An antibody approaching this site on the biopolymer transport protein ExbD/TolR of Microseira wollei faced a mixed chemical surface. Nonpolar side chains from strands and a helix lay beside acidic and basic groups, so covering the former risked stripping water from the latter. Every structure described here was computed, and every effect on binding came from calculation rather than experiment.

Target sequence: MTVTIDSQGELAVNRESIGLEALEGAVQKLRKPDQELLIVLNADKAVNHGQVVQVMDKLRRIEGAKLAIATQKP

Starting antibody Fv: VH: EVQLVESGGGLVQPGGSLRLSCAASGFTFRNSYIHWVRKAPGKGLEWVARIYIKSGSTRYADSVKGRFTISADTSKNTAYLQMNSLRAEDTAVYYCSREGNFYVPGLDYWGQGTLVTVSS VL: DIQMTQSPSSLSASVGDRVTITCRASQDIELFLAWYQEKPGKAPKLLIYSVNKLQSGVPSRFSGSRSGTDFTLTISSLQPEDFATYYCQQLPSYPLTFGQGTKVEIK

Computed backbone of the complex, before any changes:
């Protein structure tokens, strides 16, 4: 699944807009029982660094999750 | 320092059984995924099984399903591979490995391996 | 099952050469591709995870790239300690699968 933070700092899970506090629940609902929980994080390079850290901290708390960070070009 | 130490390999006849051990130290065992991976002579790496220690959830390769059982004892920080109905094609060096944390998707630490030889 | 097709099966090279190893996934695996190095009598060692992220202690002459389902490991200037067998691995789907390996030998 893909978590995105756009140039305005808006957060989405698989292109569905979501707030930071709902992020863990949204990821858990998309979890598939026969697969590893693998998350691609796409953050616009203009995004506030503290927001990226906050998103990663929320995702890190999800049991068994693994992260790959993608680089976005403008 | 992360360490994984395999033991229990040896020579066994076809149809026999063997139990491998993987003693772990230097990390929180309960929160880990532990894998067995094997390398047969003249062959590449083949994933065999894994366990998530906290839940006991297991997965197996089709080639070993029904014959091998992965398990763990959290009081001993040790994972096991019970191998039953052994066949000649199960001859390999068996490695245990750990999945990396959230930031490192991969098998980041490996033991030195233990040799299993299945021969009449 | 996701098959990982690795090429070449072996290659011979000299110290200082640029070496390229490719790996093709039979299905989309996104960024969840790892590379391992194996030397005779030693356990495999994680080199690269997430296509292009170097594991701690891995020299910068190792790099990885992706184009769709095609993945590449590059050694920019081969060193004597790099003569080994290299494996790619996919993580998204059970059973986890490795490429068949590429043996890099001294010329």
């Amino acid at each position: 699944m893909t978590v995105t933070i756009d140039s305005q700092g808006e957060l989405a899970v698989n292109r569905e807009s979501i707030g930071l506090e709902a992020l863990e629940g949204a990821v858990q609902k998309l979890r598939k029982p026969d697969q590893e929980l693998l998350i691609v994080l796409n953050a616009d390079k203009a995004v506030n660094h503290g927001q990226v850290v906050q998103v990663m901290d929320k995702l890190r708390r999800i049991e068994g999750a693994k992260l790959a960070i993608a680089t976005q070009k403008p | 320092e992360v360490q994984l130490v395999e033991s229990g390999g040896g020579l066994v006849q076809p149809g026999g059984s063997l139990r491998l051990s993987c003693a772990a130290s230097g990390f929180t065992f309960r929160n880990s995924y532990i894998h067995w991976v094997r390398k047969a002579p003249g062959k590449g790496l083949e994933w065999v099984a894994r366990i998530y220690i906290k839940s006991g959830s297991t997965r197996y390769a089709d080639s070993v399903k029904g014959r091998f059982t992965i398990s763990a004892d959290t009081s001993k920080n040790t994972a096991y591979l019970q191998m039953n109905s052994l066949r000649a094609e199960d001859t390999a060096v068996y490695y245990c490995s750990r999945e990396g944390n959230f930031y490192v998707p991969g098998l980041d630490y490996w033991g030195q391996g233990t040799l299993v030889t299945v021969s009449s | 099952d996701i098959q990982m097709t690795q090429s070449p099966s072996s290659l011979s090279a000299s110290v200082g050469d640029r070496v390229t190893i490719t790996c093709r996934a039979s299905q989309d695996i996104e960024l969840f591709l790892a590379w391992y190095q194996e030397k005779p009598g030693k356990a495999p060692k994680l080199l690269i995870y997430s296509v292009n992220k170097l594991q701690s202690g891995v020299p910068s002459r190792f790099s990885g790239s992706r184009s769709g389902t095609d993945f590449t490991l590059t050694i920019s200037s081969l060193q004597p300690e790099d003569f080994a067998t290299y494996y790619c691995q996919q993580l998204p789907s059970y059973p986890l699968t490795f490429g068949q390996g590429t043996k890099v030998e001294i010329k």

Binder residues are marked HC (heavy chain) or LC (light chain), and unmarked residues belong to the target. Numbering is sequential along each chain. Each variant was compared with the working design, the best one up to that point.

## Variant 1: HC Y52R and HC N101D

HC Y52, in CDR-H2, lay against E63 and hydrogen-bonded to it, while HC N101, in CDR-H3, grazed K66. Placed in the working design, the two changes seemed inconsequential for predicted binding and were not kept. The arginine formed a salt bridge with E36, which may have offset the lost contact with E63. The aspartate remained at the fringe of K66.

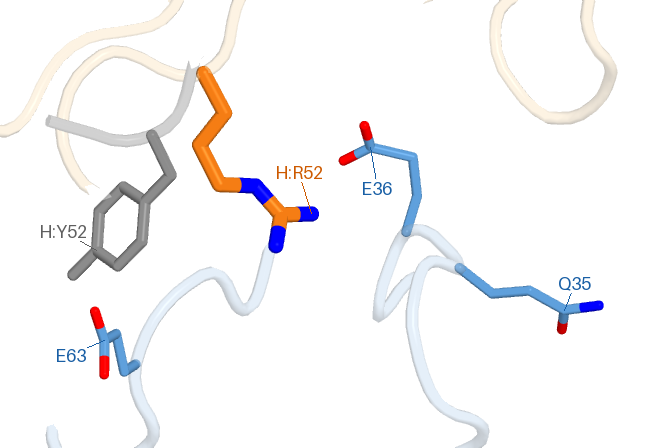
HC Y52R is shown with the old side chain in gray, the new one in orange, and target residues Q35, E36 and E63 in blue. Here and below, any dashes link polar atoms that lie close in one sampled model; the text follows the consensus of the predictions, so the two can differ.

## Variant 2: HC F102L and HC Y103H

In CDR-H3, HC F102 nestled among L59, R60, A65, K66 and L67, with a main-chain hydrogen bond to L67, and HC Y103 rested on R60. Carrying both changes, the modelled complex appeared less stable than the working design. Leucine preserved the hydrogen bond but lost A65 and K66, and histidine only brushed the target. The smaller side chains probably covered this patch less well, although neighbouring contacts also shifted.

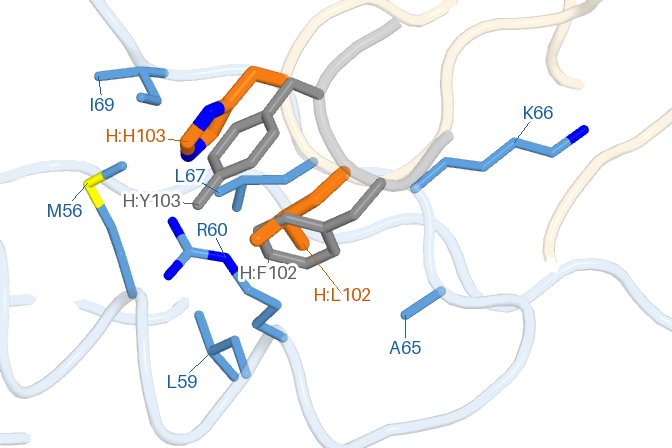
HC F102L and HC Y103H are shown with target M56, L59, R60, A65, K66 and L67.

## Variant 3: HC R59E and HC E99Q

HC R59, in CDR-H2, leaned on D34. HC E99, in CDR-H3, formed a salt bridge with K66 while lying near the like-charged E36. Predicted affinity for this variant was far lower than for the working design, and no reliable binding geometry emerged. Placing an acid beside D34 and neutralizing the partner of K66 were both plausible causes.

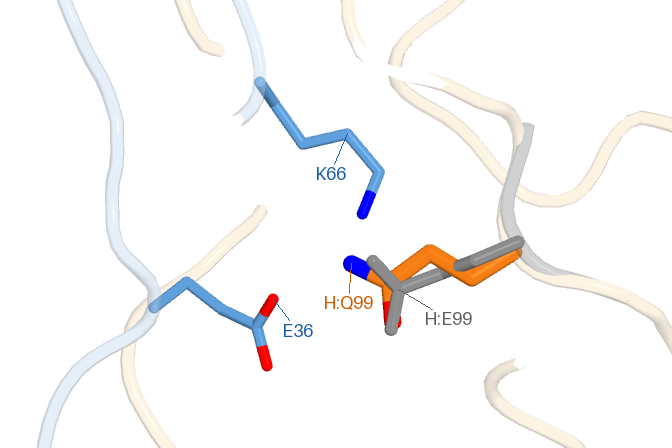
HC E99Q is overlaid on the earlier design's pose, beside target E36 and K66.

## Variant 4: HC G100M and HC F102Q

HC G100 made only glancing contact with K66, while HC F102 occupied the patch between the target's helix and strand. The computed effect of changing both was a decrease in binding. Methionine found no lasting partner. Glutamine lay against R60 and hydrogen-bonded to the backbones of R60 and L67, but these polar contacts apparently did not replace the ring's broad packing.

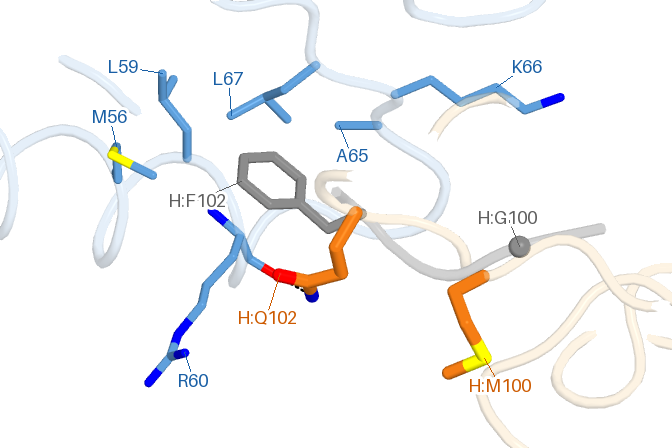
HC G100M and HC F102Q are shown with target L59, R60, A65, K66 and L67.

## Variant 5: LC N52D

LC N52, in CDR-L2, had no persistent contact with the target. In the prediction, the change to aspartate looked like an improvement, and it entered the working design. LC D52 hydrogen-bonded to T71, and its neighbour LC K53 now bonded to T71 and the backbone of I69. The carboxylate may have both accepted a hydrogen bond and helped orient that lysine. Farther away, HC Y33 settled against K66, and HC E99 no longer lay close to E36.

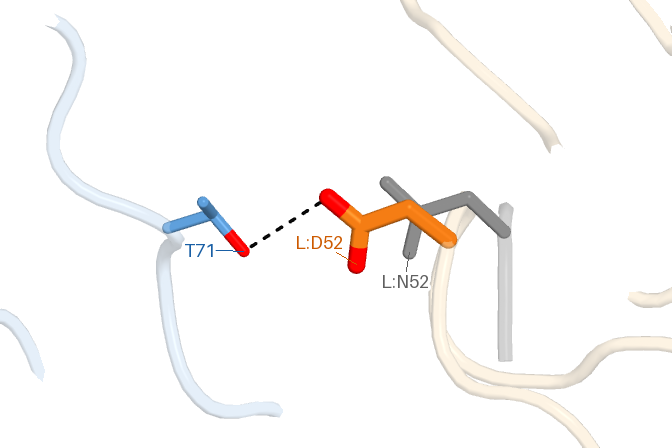
LC N52D is shown with target T71.

## Variant 6: HC Y33P

HC Y33, in CDR-H1, lay against K66. With proline there, the binder was predicted to hold the target less well than the working design did. Proline made no stable contact, and the salt bridge from HC K54 to E63 disappeared as nearby hydrogen bonds rearranged. Removing the ring, or constraining the backbone, probably disturbed the adjacent loop.

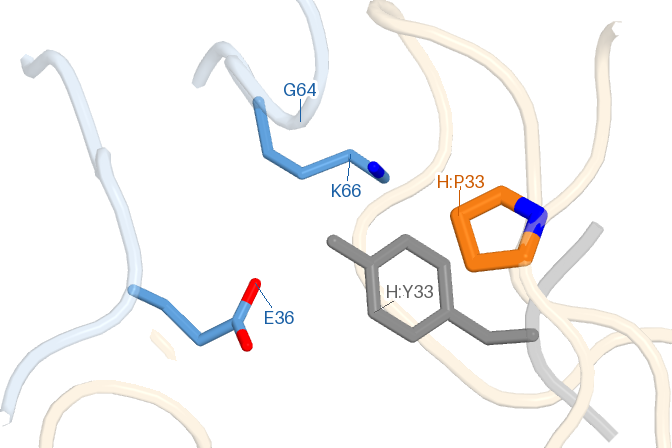
HC Y33P is shown with target E36, G64 and K66.

## Variant 7: HC P105V

HC P105, in CDR-H3, lightly touched K66 and L67. Introduced into the working design, valine seemed to make little difference to computed binding and was not retained. It did pack against K66, but that contact apparently added too little to matter.

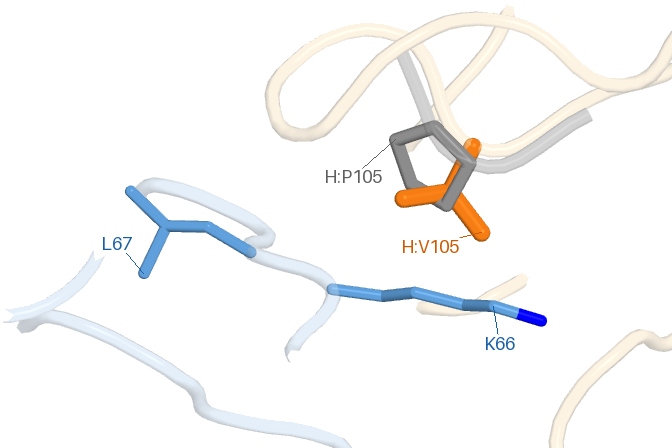
HC P105V is shown with target K66 and L67.

## Variant 8: HC P105F and LC L31Y

HC P105 skimmed K66 and L67, and LC L31, in CDR-L1, covered A68 and A70. With aromatic rings at both positions, the modelled complex appeared less stable than the working design. The phenylalanine reached A68, while the tyrosine lay on V40 and A70. The added bulk may have fitted poorly over these small nonpolar residues, though neither change was tested alone.

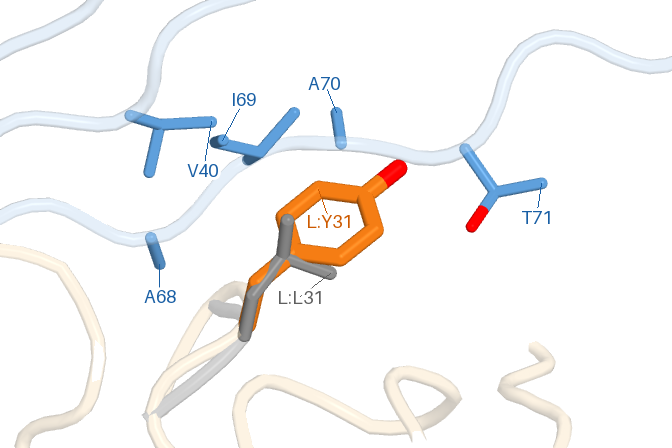
LC L31Y is shown with target V40, A68, I69, A70 and T71.

## Variant 9: HC R59L and LC F32L

HC R59 by now only grazed D34, whereas LC F32, in CDR-L1, spread across L38, I39, V40 and A68. Expected affinity with leucine at both positions was far lower, and the binder's placement became uncertain. Loss of the flat ring over the target's strands was the likelier cause, given its broader contact, but the two effects were not separated.

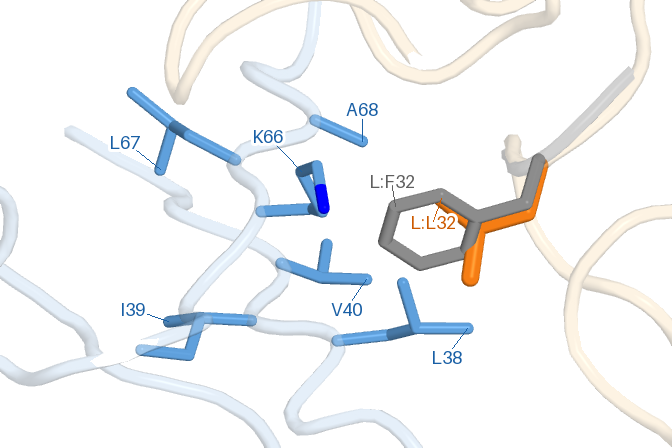
LC F32L is shown with target L38, I39, V40 and A68.

## Variant 10: HC F102L and LC E30Q

HC F102 spanned L59, R60 and A65 through L67, and LC E30, in CDR-L1, rested on V40. The calculated result was a large decrease in binding. Leucine kept the main-chain bond to L67 but lost L59, glutamine still met V40, and HC Y103 lost a hydrogen bond to R60. Poorer packing by leucine may have contributed, but these modest differences did not explain the size of the drop.

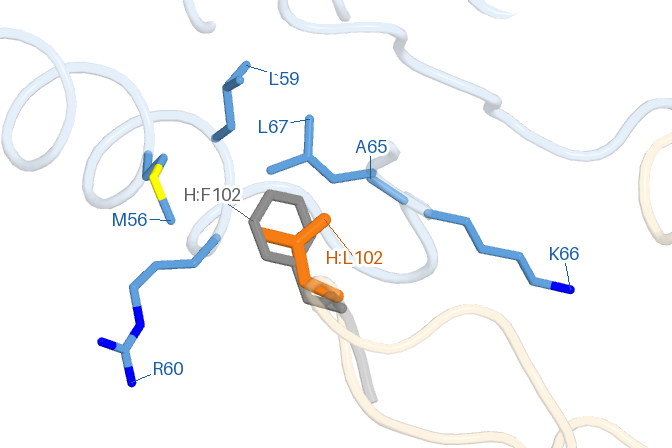
HC F102L is shown with target L59, R60, A65, K66 and L67.

## Variant 11: LC E30V and LC F32Y

LC E30 touched V40, beside the nonpolar strand surface covered by LC F32. This pair of changes looked like a long step backward in predicted binding, and the model gave no dependable arrangement of the complex. A tyrosine hydroxyl might have been costly to bury there, although replacing the glutamate could also have been responsible.

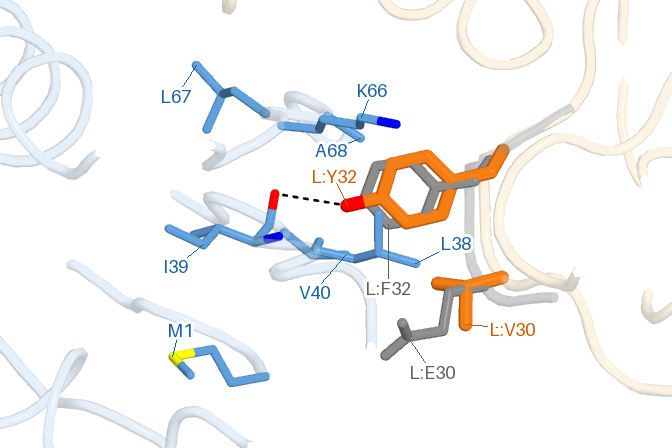
LC E30V and LC F32Y are shown with target L38, I39, V40 and A68.

## Variant 12: HC R50T

HC R50, in CDR-H2, formed a salt bridge with E36. The binder bearing threonine was expected to grip the target more weakly than the working design. The short, neutral side chain made no lasting contact, and HC Y52 lost its hydrogen bond to E63. This single change suggested that a positive partner for E36 was valuable.

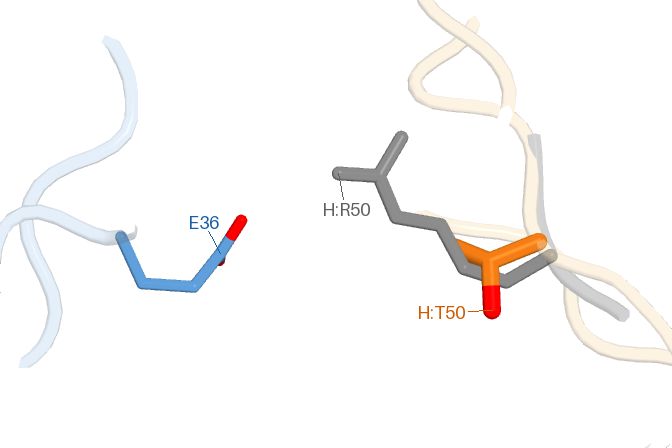
HC R50T is shown with target E36.

## Variant 13: HC Y103Q and HC D108A

HC Y103 lay against R60 and hydrogen-bonded to it, while HC D108, also in CDR-H3, had no regular target partner. Together the changes seemed favorable to predicted binding, and both joined the working design. Glutamine kept a hydrogen bond to R60, and alanine stayed out of contact. HC P105 gained packing on L67, while HC F102 lost its packing on K66. The loop may have settled differently, but the contacts neither explained the gain nor assigned it to one change.

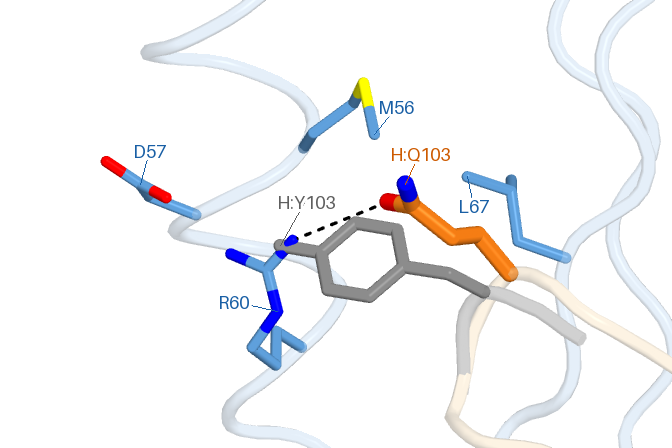
HC Y103Q is shown with target M56, D57, R60 and L67.

## Variant 14: LC F32D and LC K53T

LC F32 covered L38, V40 and A68. LC K53 lay along I69 and hydrogen-bonded to its backbone and to T71. Carrying these changes, the computed complex appeared far less stable than the working design and had no well-defined geometry. Aspartate would have put a charge against nonpolar side chains, and threonine probably lacked the lysine's reach.

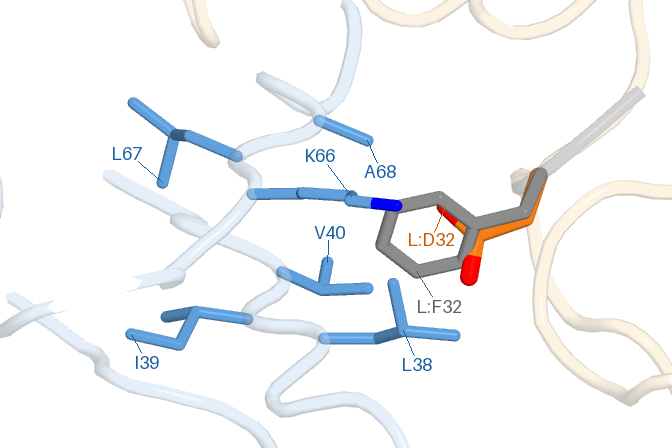
LC F32D is overlaid on the earlier design's pose, beside target L38, I39, V40 and A68.

## Variant 15: LC K53Y and LC L91I

LC K53 engaged I69 and T71, and LC L91, in CDR-L3, just reached L38. The variant's predicted affinity was lower than that of the working design. Tyrosine preserved the contacts with I69 but not the bond to T71, isoleucine had no steady partner, and LC L31 lost its packing on V40. The missing bond to T71 plausibly accounted for part of the loss.

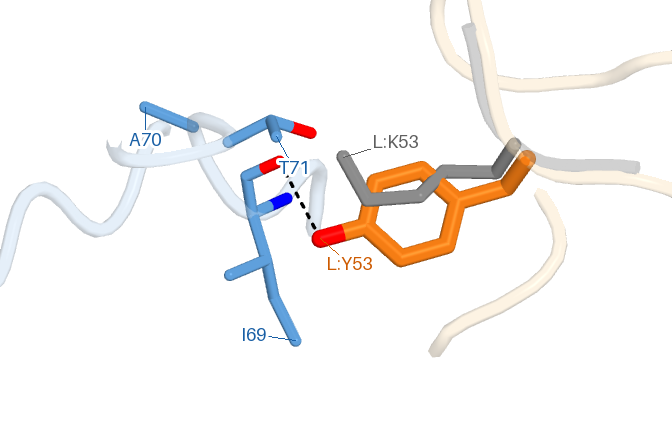
LC K53Y is shown with target I69, A70 and T71.

## Variant 16: HC P105V and LC P92G

HC P105 now rested on L67, and LC P92, in CDR-L3, on L38. The computed effect of replacing both prolines was an increase in binding, and both changes were kept. Valine packed against K66, while glycine only brushed L38. Because HC P105V alone had been neutral, the gain may have come from backbone freedom at LC G92, from the pairing, or from the altered CDR-H3 around the valine.

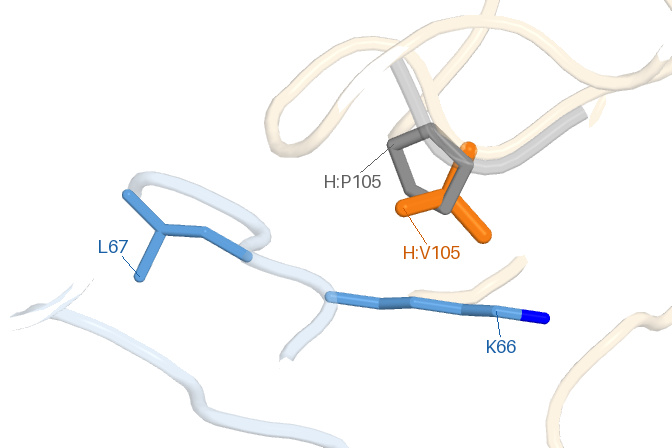
HC P105V is shown beside target K66 and L67.

## The resulting design

Variant 16 was the best design overall, with predicted binding far better than at the start. It carried HC Y103Q, HC P105V, HC D108A, LC N52D and LC P92G.

Final sequence: VH: EVQLVESGGGLVQPGGSLRLSCAASGFTFRNSYIHWVRKAPGKGLEWVARIYIKSGSTRYADSVKGRFTISADTSKNTAYLQMNSLRAEDTAVYYCSREGNFQVVGLAYWGQGTLVTVSS VL: DIQMTQSPSSLSASVGDRVTITCRASQDIELFLAWYQEKPGKAPKLLIYSVDKLQSGVPSRFSGSRSGTDFTLTISSLQPEDFATYYCQQLGSYPLTFGQGTKVEIK

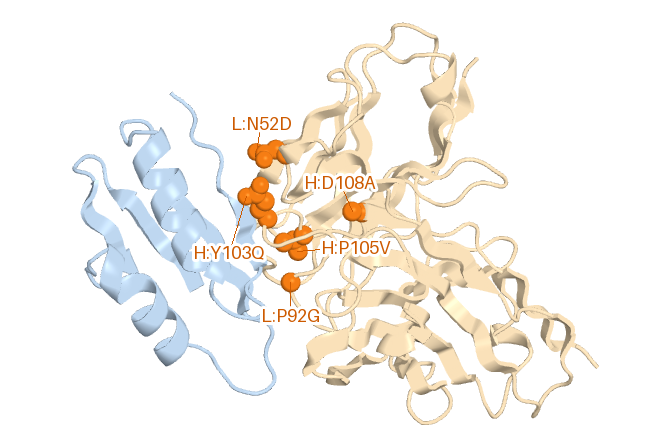
The whole final complex is shown with the target in pale blue, the binder in pale orange, and side chains that differ from the start as orange spheres.

The predictions favored a nonpolar centre built on phenylalanine, with HC F102 against L59, R60, A65 and L67, and LC F32 across L38, V40 and A68. Every variant that replaced either ring fared worse, although each also carried a second change. Around this centre they favored complementary charges: HC R50 for E36, HC K54 for E63 and HC E99 for K66, of which only the first was tested alone. They also favored tyrosine at HC 33 against K66, and aspartate and lysine at LC 52 and LC 53 to hydrogen-bond with the stretch from I69 to T71.

Glutamine at HC 103 with alanine at HC 108, and valine at HC 105 with glycine at LC 92, were favored as pairs. The predictions argued against shrinking either central ring or making it more polar, placing aromatic bulk at HC 105 and LC 31 together, putting proline at HC 33, and removing the binder's polar partners for E36, K66 or T71.